The target was a DUF6894 domain-containing protein from Bradyrhizobium, possibly a single domain of it: MARFYFDFHDANGILRDDAGEELPSATIARKEALKTVGLAVKDLTYRHAEGRVVIEVRDGDGPVLRVLAVVETTSLKE

The starting binder was a nanobody (VHH) of 113 residues: QVQLQESGGGLVQPGGSLRLSCAASGTTLSYFGVGWYRQAPGKERELVASIILNAYISYAESVEGRFTISRDNVKNTLYLQMNSLKPEDTAMYYCRDDFTGSWGQGTQVTVSS

Co-folded model of the target and the binder:
């Protein structure tokens, strides 16, 4: 068990996670970060919005991994 | 498994307020994602408000400025404060632990003069 912190980055800036969650491993933290970025993308789709979302996972020793999702649309009609 | 029970629904006049509560039991509400959804008769269920990572809050356009989502981690409870209610807000309201996929049974909100 270790405490992992999940910082959220989007166009509005960085929302630092000061509380964190106790998780069994970095492998589990990675899985939860991936699922969570999916929730952020879901929220973008409900707003019909585009954007870049990053979740940065930290532990007691510093950064562990980063997950990036990008939603963009490009018109191909002249 | 988290079990969710909504309360606080009812009949109100346009312009009125209600506060919905979603009490969680069995386990704690997910740190990673929770939300309120609603379904009006004949319509698809839609997201009303969500909290991601205990801090990132999103609202549907139709409710922004009128509704406020919050959570109390000590009470293991999710709230939806609904102000300036309109007939269009009439629906069954559900809380969801988005991360685990668990749903509550719903509470009816009816806005009618």
């Amino acid at each position: 068990m270790a405490r992992f912190y999940f910082d959220f980055h989007d166009a509005n800036g960085i929302l630092r996670d000061d509380a964190g969650e106790e998780l069994p491993s970095a492998t589990i933290a990675r899985k939860e970060a991936l699922k969570t970025v999916g929730l952020a993308v879901k929220d973008l789709t409900y707003r019909h919005a585009e954007g870049r979302v990053v979740i940065e996972v930290r532990d007691g020793d510093g950064p562990v991994l980063r997950v990036l999702a990008v939603v963009e649309t490009t018109s191909l009609k002249e | 498994q988290v079990q969710l029970q909504e309360s606080g629904g009812g009949l109100v006049q346009p312009g009125g307020s209600l506060r919905l509560s979603c009490a969680a039991s069995g386990t704690t509400l997910s740190y990673f994602g929770v939300g309120w959804y609603r379904q009006a008769p004949g319509k698809e269920r839609e997201l009303v408000a969500s909290i991601i990572l205990n801090a990132y809050i999103s609202y549907a356009e139709s409710v922004e400025g009128r509704f406020t989502i919050s959570r109390d981690n000590v009470k293991n409870t999710l709230y939806l404060q609904m102000n300036s209610l309109k007939p269009e807000d009439t629906a069954m309201y559900y809380c969801r632990d988005d991360f685990t996929g668990s749903w509550g049974q719903g509470t009816q909100v009816t806005v009618s003069s």

Residues are numbered sequentially along each chain, not by an antibody scheme. The site on the target combined a helical face, running from Glu32 to Arg47, with strand residues such as Phe6, Phe8, Asp10 and Leu15 and a loop carrying Asp17 and Gly20. The binder's CDR1 lay against the loop and its surroundings, CDR2 spanned strands and helix, and CDR3 and framework Leu47 touched the helix.

Structures and outcomes alike were computed, each effect coming from a comparison of modelled interfaces rather than from a measurement. Every candidate carried one swap made on the template, meaning the best design up to that point.

The first candidate, S50T in CDR2, scored about level with the template. The binder's Ser50 had made a hydrogen bond to the target's Asp43, whereas threonine hardly reached that residue. The binder's Tyr56 picked up a hydrogen bond to Asp43, which may have offset this and small packing losses nearby. Ser50 was kept.

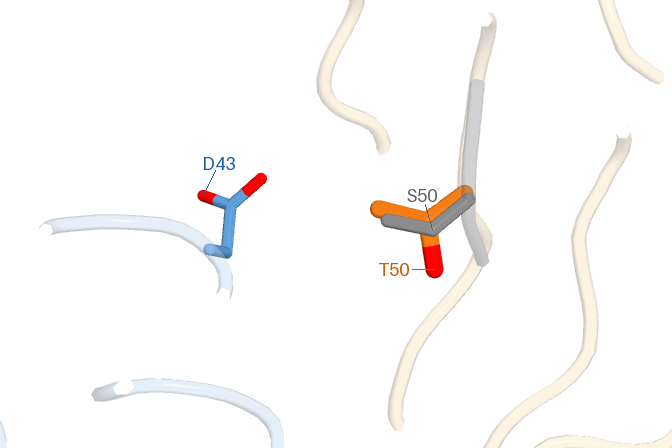
The S50T swap beside the target's Asp43, with the old side chain in gray, the new one in orange and target residues in blue. These views use one predicted model apiece and draw its polar contacts as dashes; the description keeps to bonds found in a majority of the models.

With Y31I in CDR1, predicted binding was far weaker. Tyr31 had rested against the target's Asp17, Gly20 and Glu21, and had hydrogen-bonded to Asp17 and the backbone of Gly20. Isoleucine has neither a ring nor a hydroxyl, and since the candidate could not be placed reliably on the target, this result alone could not show which mattered.

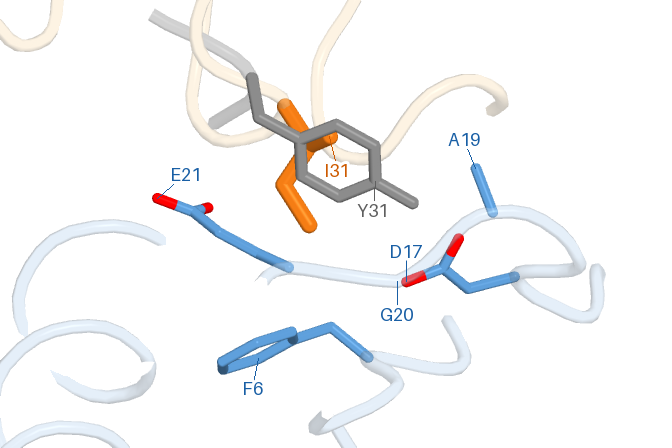
Y31I with the target's Phe6, Asp17, Ala19, Gly20 and Glu21.

Y31F, at the same position, left predicted binding essentially unchanged. Phenylalanine gave up the hydrogen bonds but still lay against the target's Asp17 and Glu21, and it also touched Phe6. Set beside the isoleucine result, this suggested that the broad aromatic ring mattered more than the hydroxyl. The template retained Tyr31.

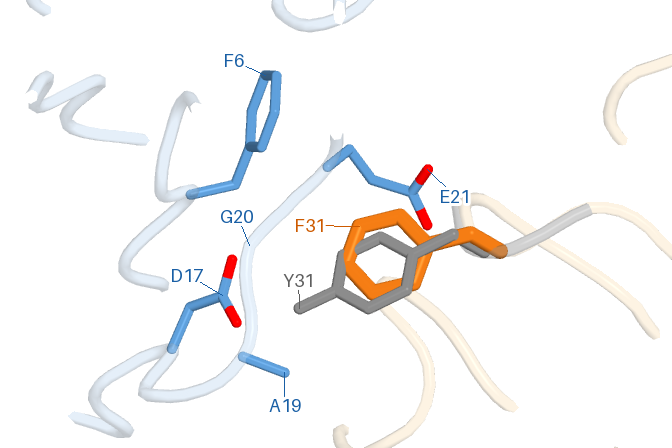
Y31F among target residues Phe6, Asp17, Ala19, Gly20 and Glu21.

The CDR2 swap Y56L gave a poorer predicted binder. Tyr56 had covered the target's Phe8 while hydrogen-bonding to Asp10. Leucine is hydrophobic, but it is shorter and cannot bond to a carboxylate through its side chain. With no dependable model of the new complex, either shortcoming remained a possible cause.

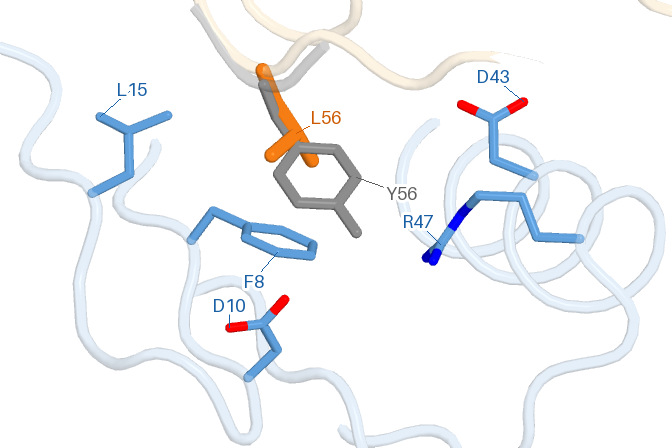
Y56L with the target's Phe8, Asp10, Leu15, Asp43 and Arg47.

I52Y, also in CDR2, scored far below the template. Ile52 had nestled against Leu39 and Ala40 on the target's helix, a nonpolar patch well suited to a compact aliphatic side chain. The tyrosine candidate had no clear binding position. A plausible reading was that the ring and its hydroxyl were too bulky for the space.

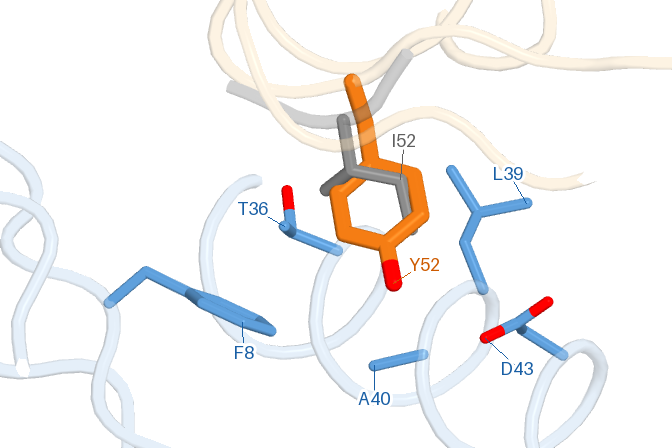
I52Y and the target's Phe8, Thr36, Leu39, Ala40 and Asp43.

S58I made no appreciable difference to predicted binding. Ser58 of CDR2 had touched the target's Asp43. Isoleucine kept that contact and extended to Arg47, which also gained a hydrogen bond to the backbone of the binder's Tyr59. The added contacts brought no evident benefit, perhaps because a hydrophobic side chain gains little among charged neighbors, and the swap was not adopted.

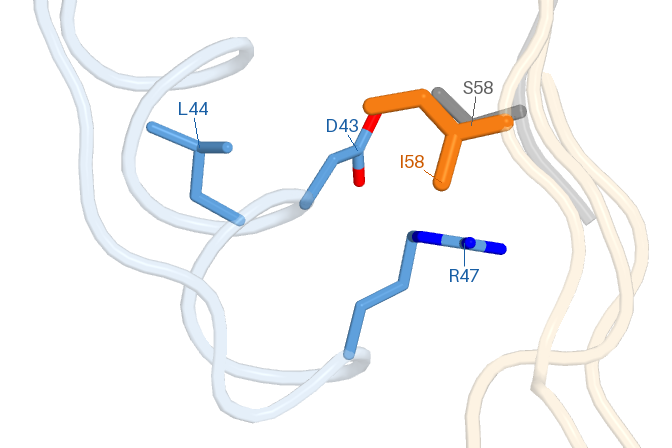
S58I next to the target's Asp43, Leu44 and Arg47.

F32P in CDR1 was predicted to impair binding severely. The ring of the binder's Phe32 had sat against the target's Phe6, Glu21 and Glu32. Proline removes that ring and also constrains the backbone, so lost packing and a distorted loop were both possible explanations. The modelled complex was too uncertain to separate them.

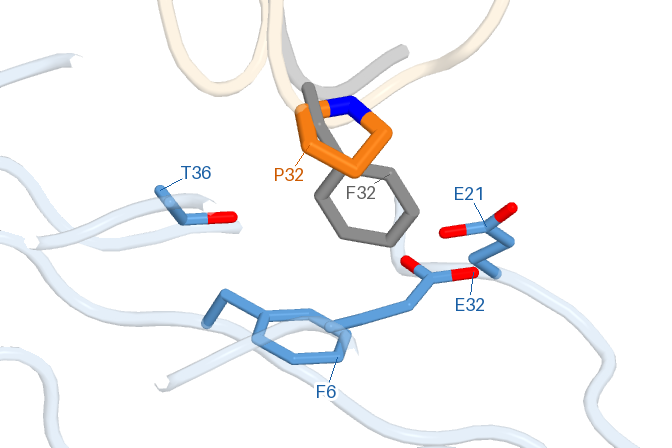
F32P with target residues Phe6, Glu21, Glu32 and Thr36.

L53G in CDR2 yielded a much poorer predicted binder. Leu53 had reached into a largely hydrophobic cluster formed by the target's Phe6, Phe8, Thr36 and Ile55, where strands meet helix. Glycine has no side chain to fill such a space and makes a loop more flexible. No trustworthy arrangement emerged, consistent with the loss of a hydrophobic anchor.

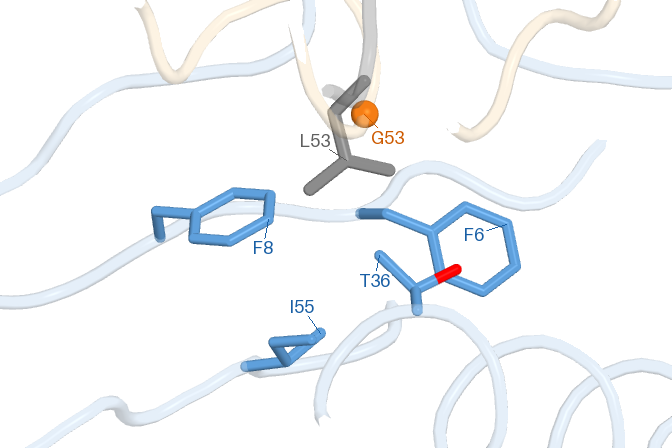
L53G and the target's Phe6, Phe8, Thr36 and Ile55.

G33Y in CDR1 was predicted to improve binding. Gly33 had only grazed the target's Leu39. Tyrosine lay against Leu39 and Asp43 and formed hydrogen bonds to Lys42 and Asp43. Meanwhile the binder's Ile52 exchanged its contact with Leu39 for one with Phe8, and Ser58 lost touch with Asp43. The gain probably came from filling unused space with a residue that suited both the nonpolar and the charged parts of the helix. This candidate became the template.

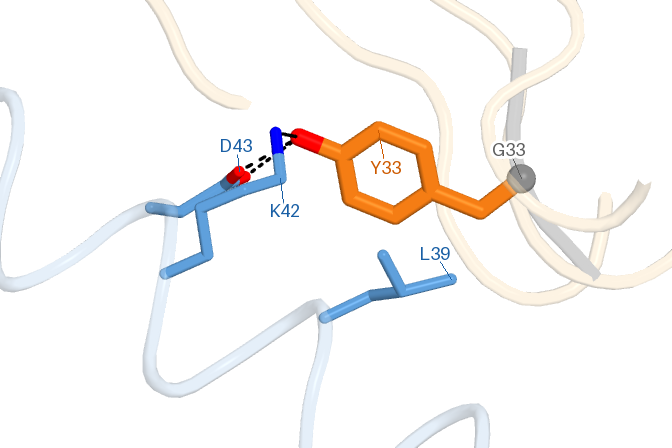
G33Y beside the target's Leu39, Lys42 and Asp43.

On the new template, predicted binding was weaker with S50K. Lysine replaced the hydrogen bond from Ser50 to the target's Asp43 with a salt bridge, but it also brought a positive charge close to the target's Arg47. In addition, the binder's Arg96 now lay near the like-charged target Lys42, the binder's Tyr33 and Tyr37 lost their hydrogen bonds to Lys42, and Tyr33 no longer packed against Asp43. Repulsion and disturbed neighbors apparently outweighed the salt bridge, so Ser50 stayed.

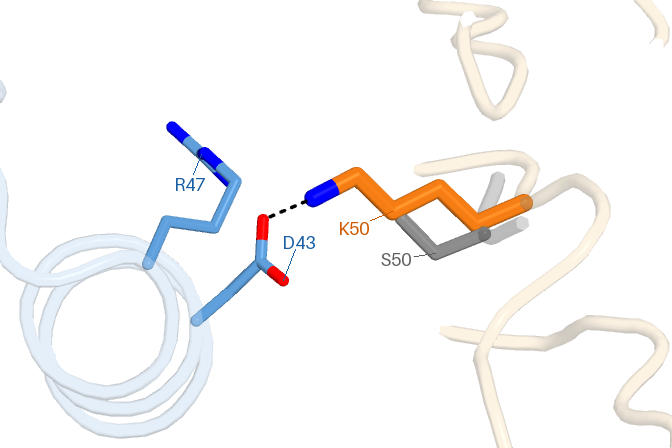
S50K with the target's Asp43 and Arg47.

Y31I was then tried with Tyr33 present, and it scored below the template. This time the candidate could be placed on the target. Isoleucine touched the target's Phe6 and Glu21 and made a backbone hydrogen bond to Glu21, but the tyrosine's contacts with Asp17 and Gly20 were gone, as were the bonds from the binder's Tyr33 and Tyr37 to the target's Lys42. Since phenylalanine had kept the Asp17 contact and been tolerated, the result again pointed to the reach of an aromatic ring.

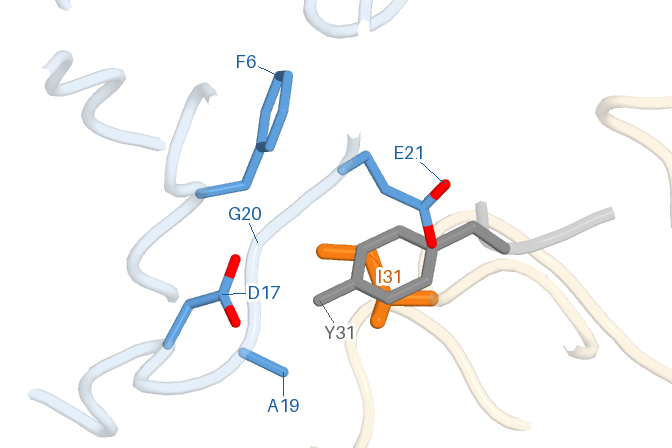
Y31I on the Tyr33 template, with the target's Phe6, Asp17, Ala19, Gly20 and Glu21.

D98V in CDR3 scored far below the template. Asp98 had touched the target's Leu39 and, in this template, formed a salt bridge with Lys42. Valine preserved the Leu39 contact but could not pair with the charge. The binder's Tyr33 and Tyr37 also lost their hydrogen bonds to Lys42, and Tyr33 its packing against Asp43. The aspartate may therefore have supported a wider polar network around the lysine, and it was retained.

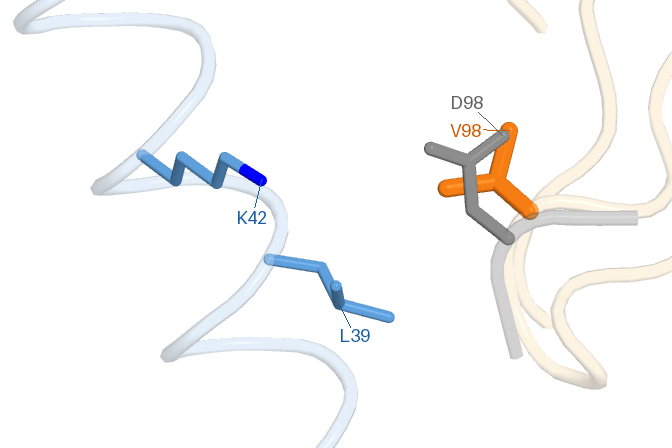
D98V near the target's Leu39 and Lys42.

The neighboring CDR3 swap, F99H, produced a better predicted binder. Phe99 had lain against the target's Glu32 and Lys35, with a backbone hydrogen bond to Lys35, whereas histidine made only glancing contact with Lys35. A more polar ring might be more comfortable beside these charged residues, but the contacts themselves did not explain the gain. His99 was carried forward with Tyr33 in the template.

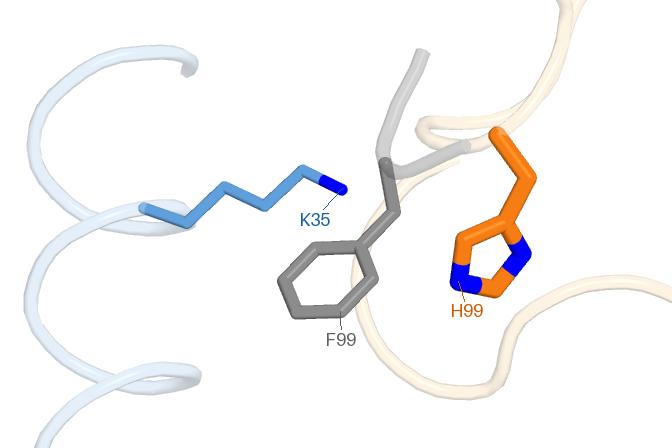
F99H beside the target's Lys35, with the old binder laid onto the new pose.

Y33L was predicted to impair binding greatly. In the current template, Tyr33 packed against the target's Leu39 and Asp43 and hydrogen-bonded to Asp43. Leucine could in principle supply hydrophobic contact, but it lacks the length, flat face and hydroxyl of tyrosine. No convincing complex was obtained, which suggested that hydrophobicity alone was not enough here.

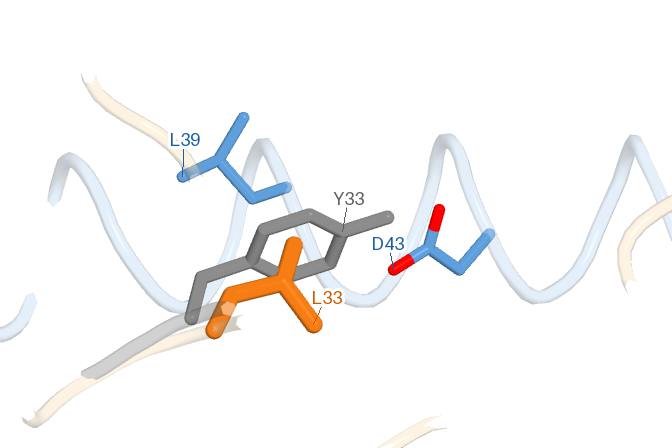
Y33L with the target's Leu39 and Asp43.

Predicted binding was also far weaker with F32E. The binder's Phe32 had been in contact with the target's Phe6 and Glu32. Glutamate removed the aromatic surface and introduced a negative charge into a region that already held the target's Glu21 and Glu32. The candidate's placement was uncertain, so repulsion was only an inference, and the loss of the ring was what this swap shared with F32P.

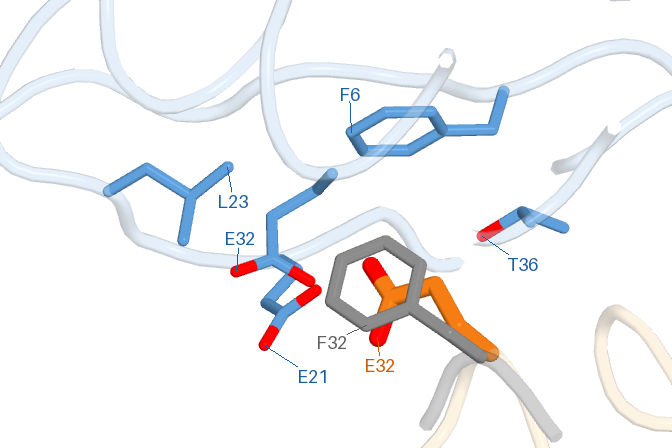
F32E among the target's Phe6, Glu21, Leu23, Glu32 and Thr36.

L53I scored above the template. Leucine had contacted the target's Phe6, Phe8, Thr36 and Ile55. Isoleucine kept Phe6 and Thr36 but traded the others for Leu15 and Asp17. The two side chains are the same size and differ in where they branch, so the gain probably reflected a better fit of shape while preserving the hydrophobic bulk that glycine had lacked. Ile53 joined Tyr33 and His99 in the template.

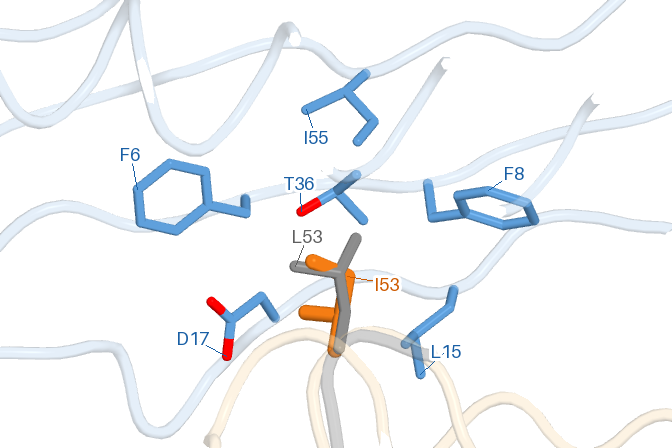
L53I with the target's Phe6, Phe8, Leu15, Asp17, Thr36 and Ile55.

Y33G, which restored the starting residue, gave a much poorer predicted binder. The tyrosine's packing against the target's Leu39 and Asp43 and its hydrogen bond to Asp43 gave way to a faint contact with Leu39. The binder's Ile52 shifted from Phe8 back to Leu39, and Ile53 lost Leu15. The binder's Tyr37 and Asp98 regained polar contacts with the target's Lys42, but these evidently did not compensate. Tyr33 thus appeared to influence how CDR2 sat, besides making contacts of its own.

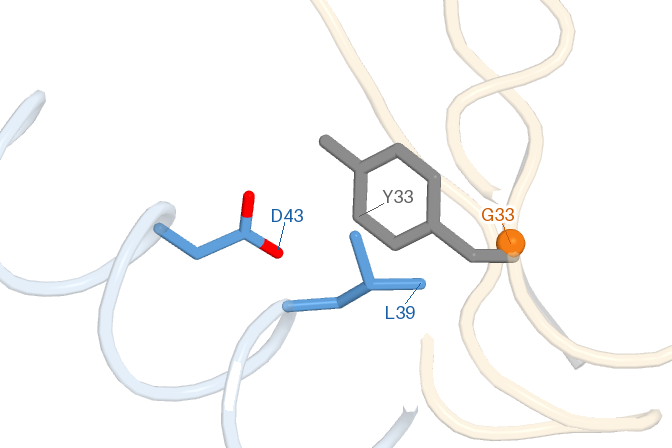
Y33G beside the target's Leu39 and Asp43.

With Y33V, the candidate scored far below the template. Valine still packed against the target's Leu39 but did not reach Asp43, and the binder's Ile53 and Ala55 both lost contact with the target's Leu15. New hydrogen bonds, from the binder's His99 to the target's Glu32 and Lys35 and from Tyr37 to Lys42, did not make up the difference. Together with the leucine and glycine results, this suggested that position 33 needed to span both Leu39 and Asp43. Tyr33 remained.

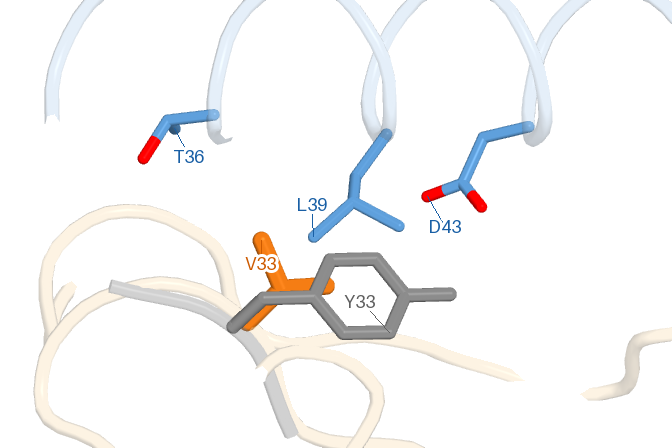
Y33V with the target's Thr36, Leu39 and Asp43.

The best design overall was G33Y/L53I/F99H, which scored far above the starting nanobody and had a confidently modelled interface: QVQLQESGGGLVQPGGSLRLSCAASGTTLSYFYVGWYRQAPGKERELVASIIINAYISYAESVEGRFTISRDNVKNTLYLQMNSLKPEDTAMYYCRDDHTGSWGQGTQVTVSS

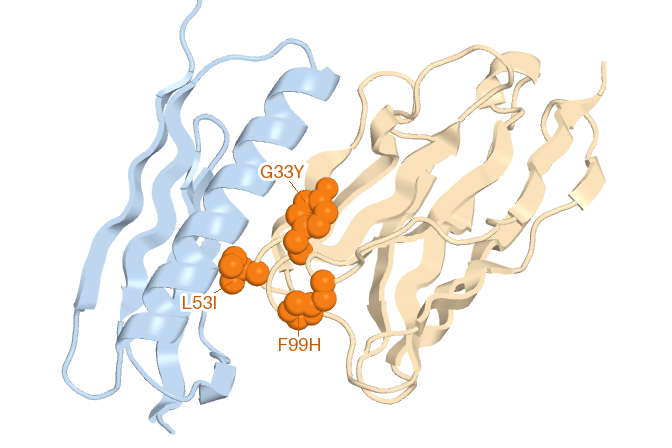
The final complex, with the target in pale blue, the binder in pale orange and the side chains changed by G33Y/L53I/F99H as orange spheres.

Against this target, the predictions favored a run of aromatic residues in the binder's CDR1. Position 31 needed a ring, tyrosine or phenylalanine, against the target's Asp17 and Glu21. Position 32 did best with phenylalanine beside the target's Phe6, and position 33 with tyrosine lying across Leu39 and bonding to Asp43. In CDR2 they favored compact hydrophobic side chains at 52 and 53, with isoleucine at each, together with Tyr56 to cover the target's Phe8 and bond to Asp10. A small hydroxyl-bearing residue sufficed at 50, and position 58 accepted serine or isoleucine.

In CDR3, histidine was preferred to phenylalanine at 99 and aspartate to valine at 98. The reasons were less secure here, since Asp98 ended up near the target's like-charged Glu32 and without its earlier salt bridge. The changes to avoid, according to the predictions, were replacing the rings at 31, 32, 33 or 56 with nonaromatic residues, putting a bulky ring at 52, emptying position 53, and adding charge near a like charge on the target, as with lysine at 50 or glutamate at 32.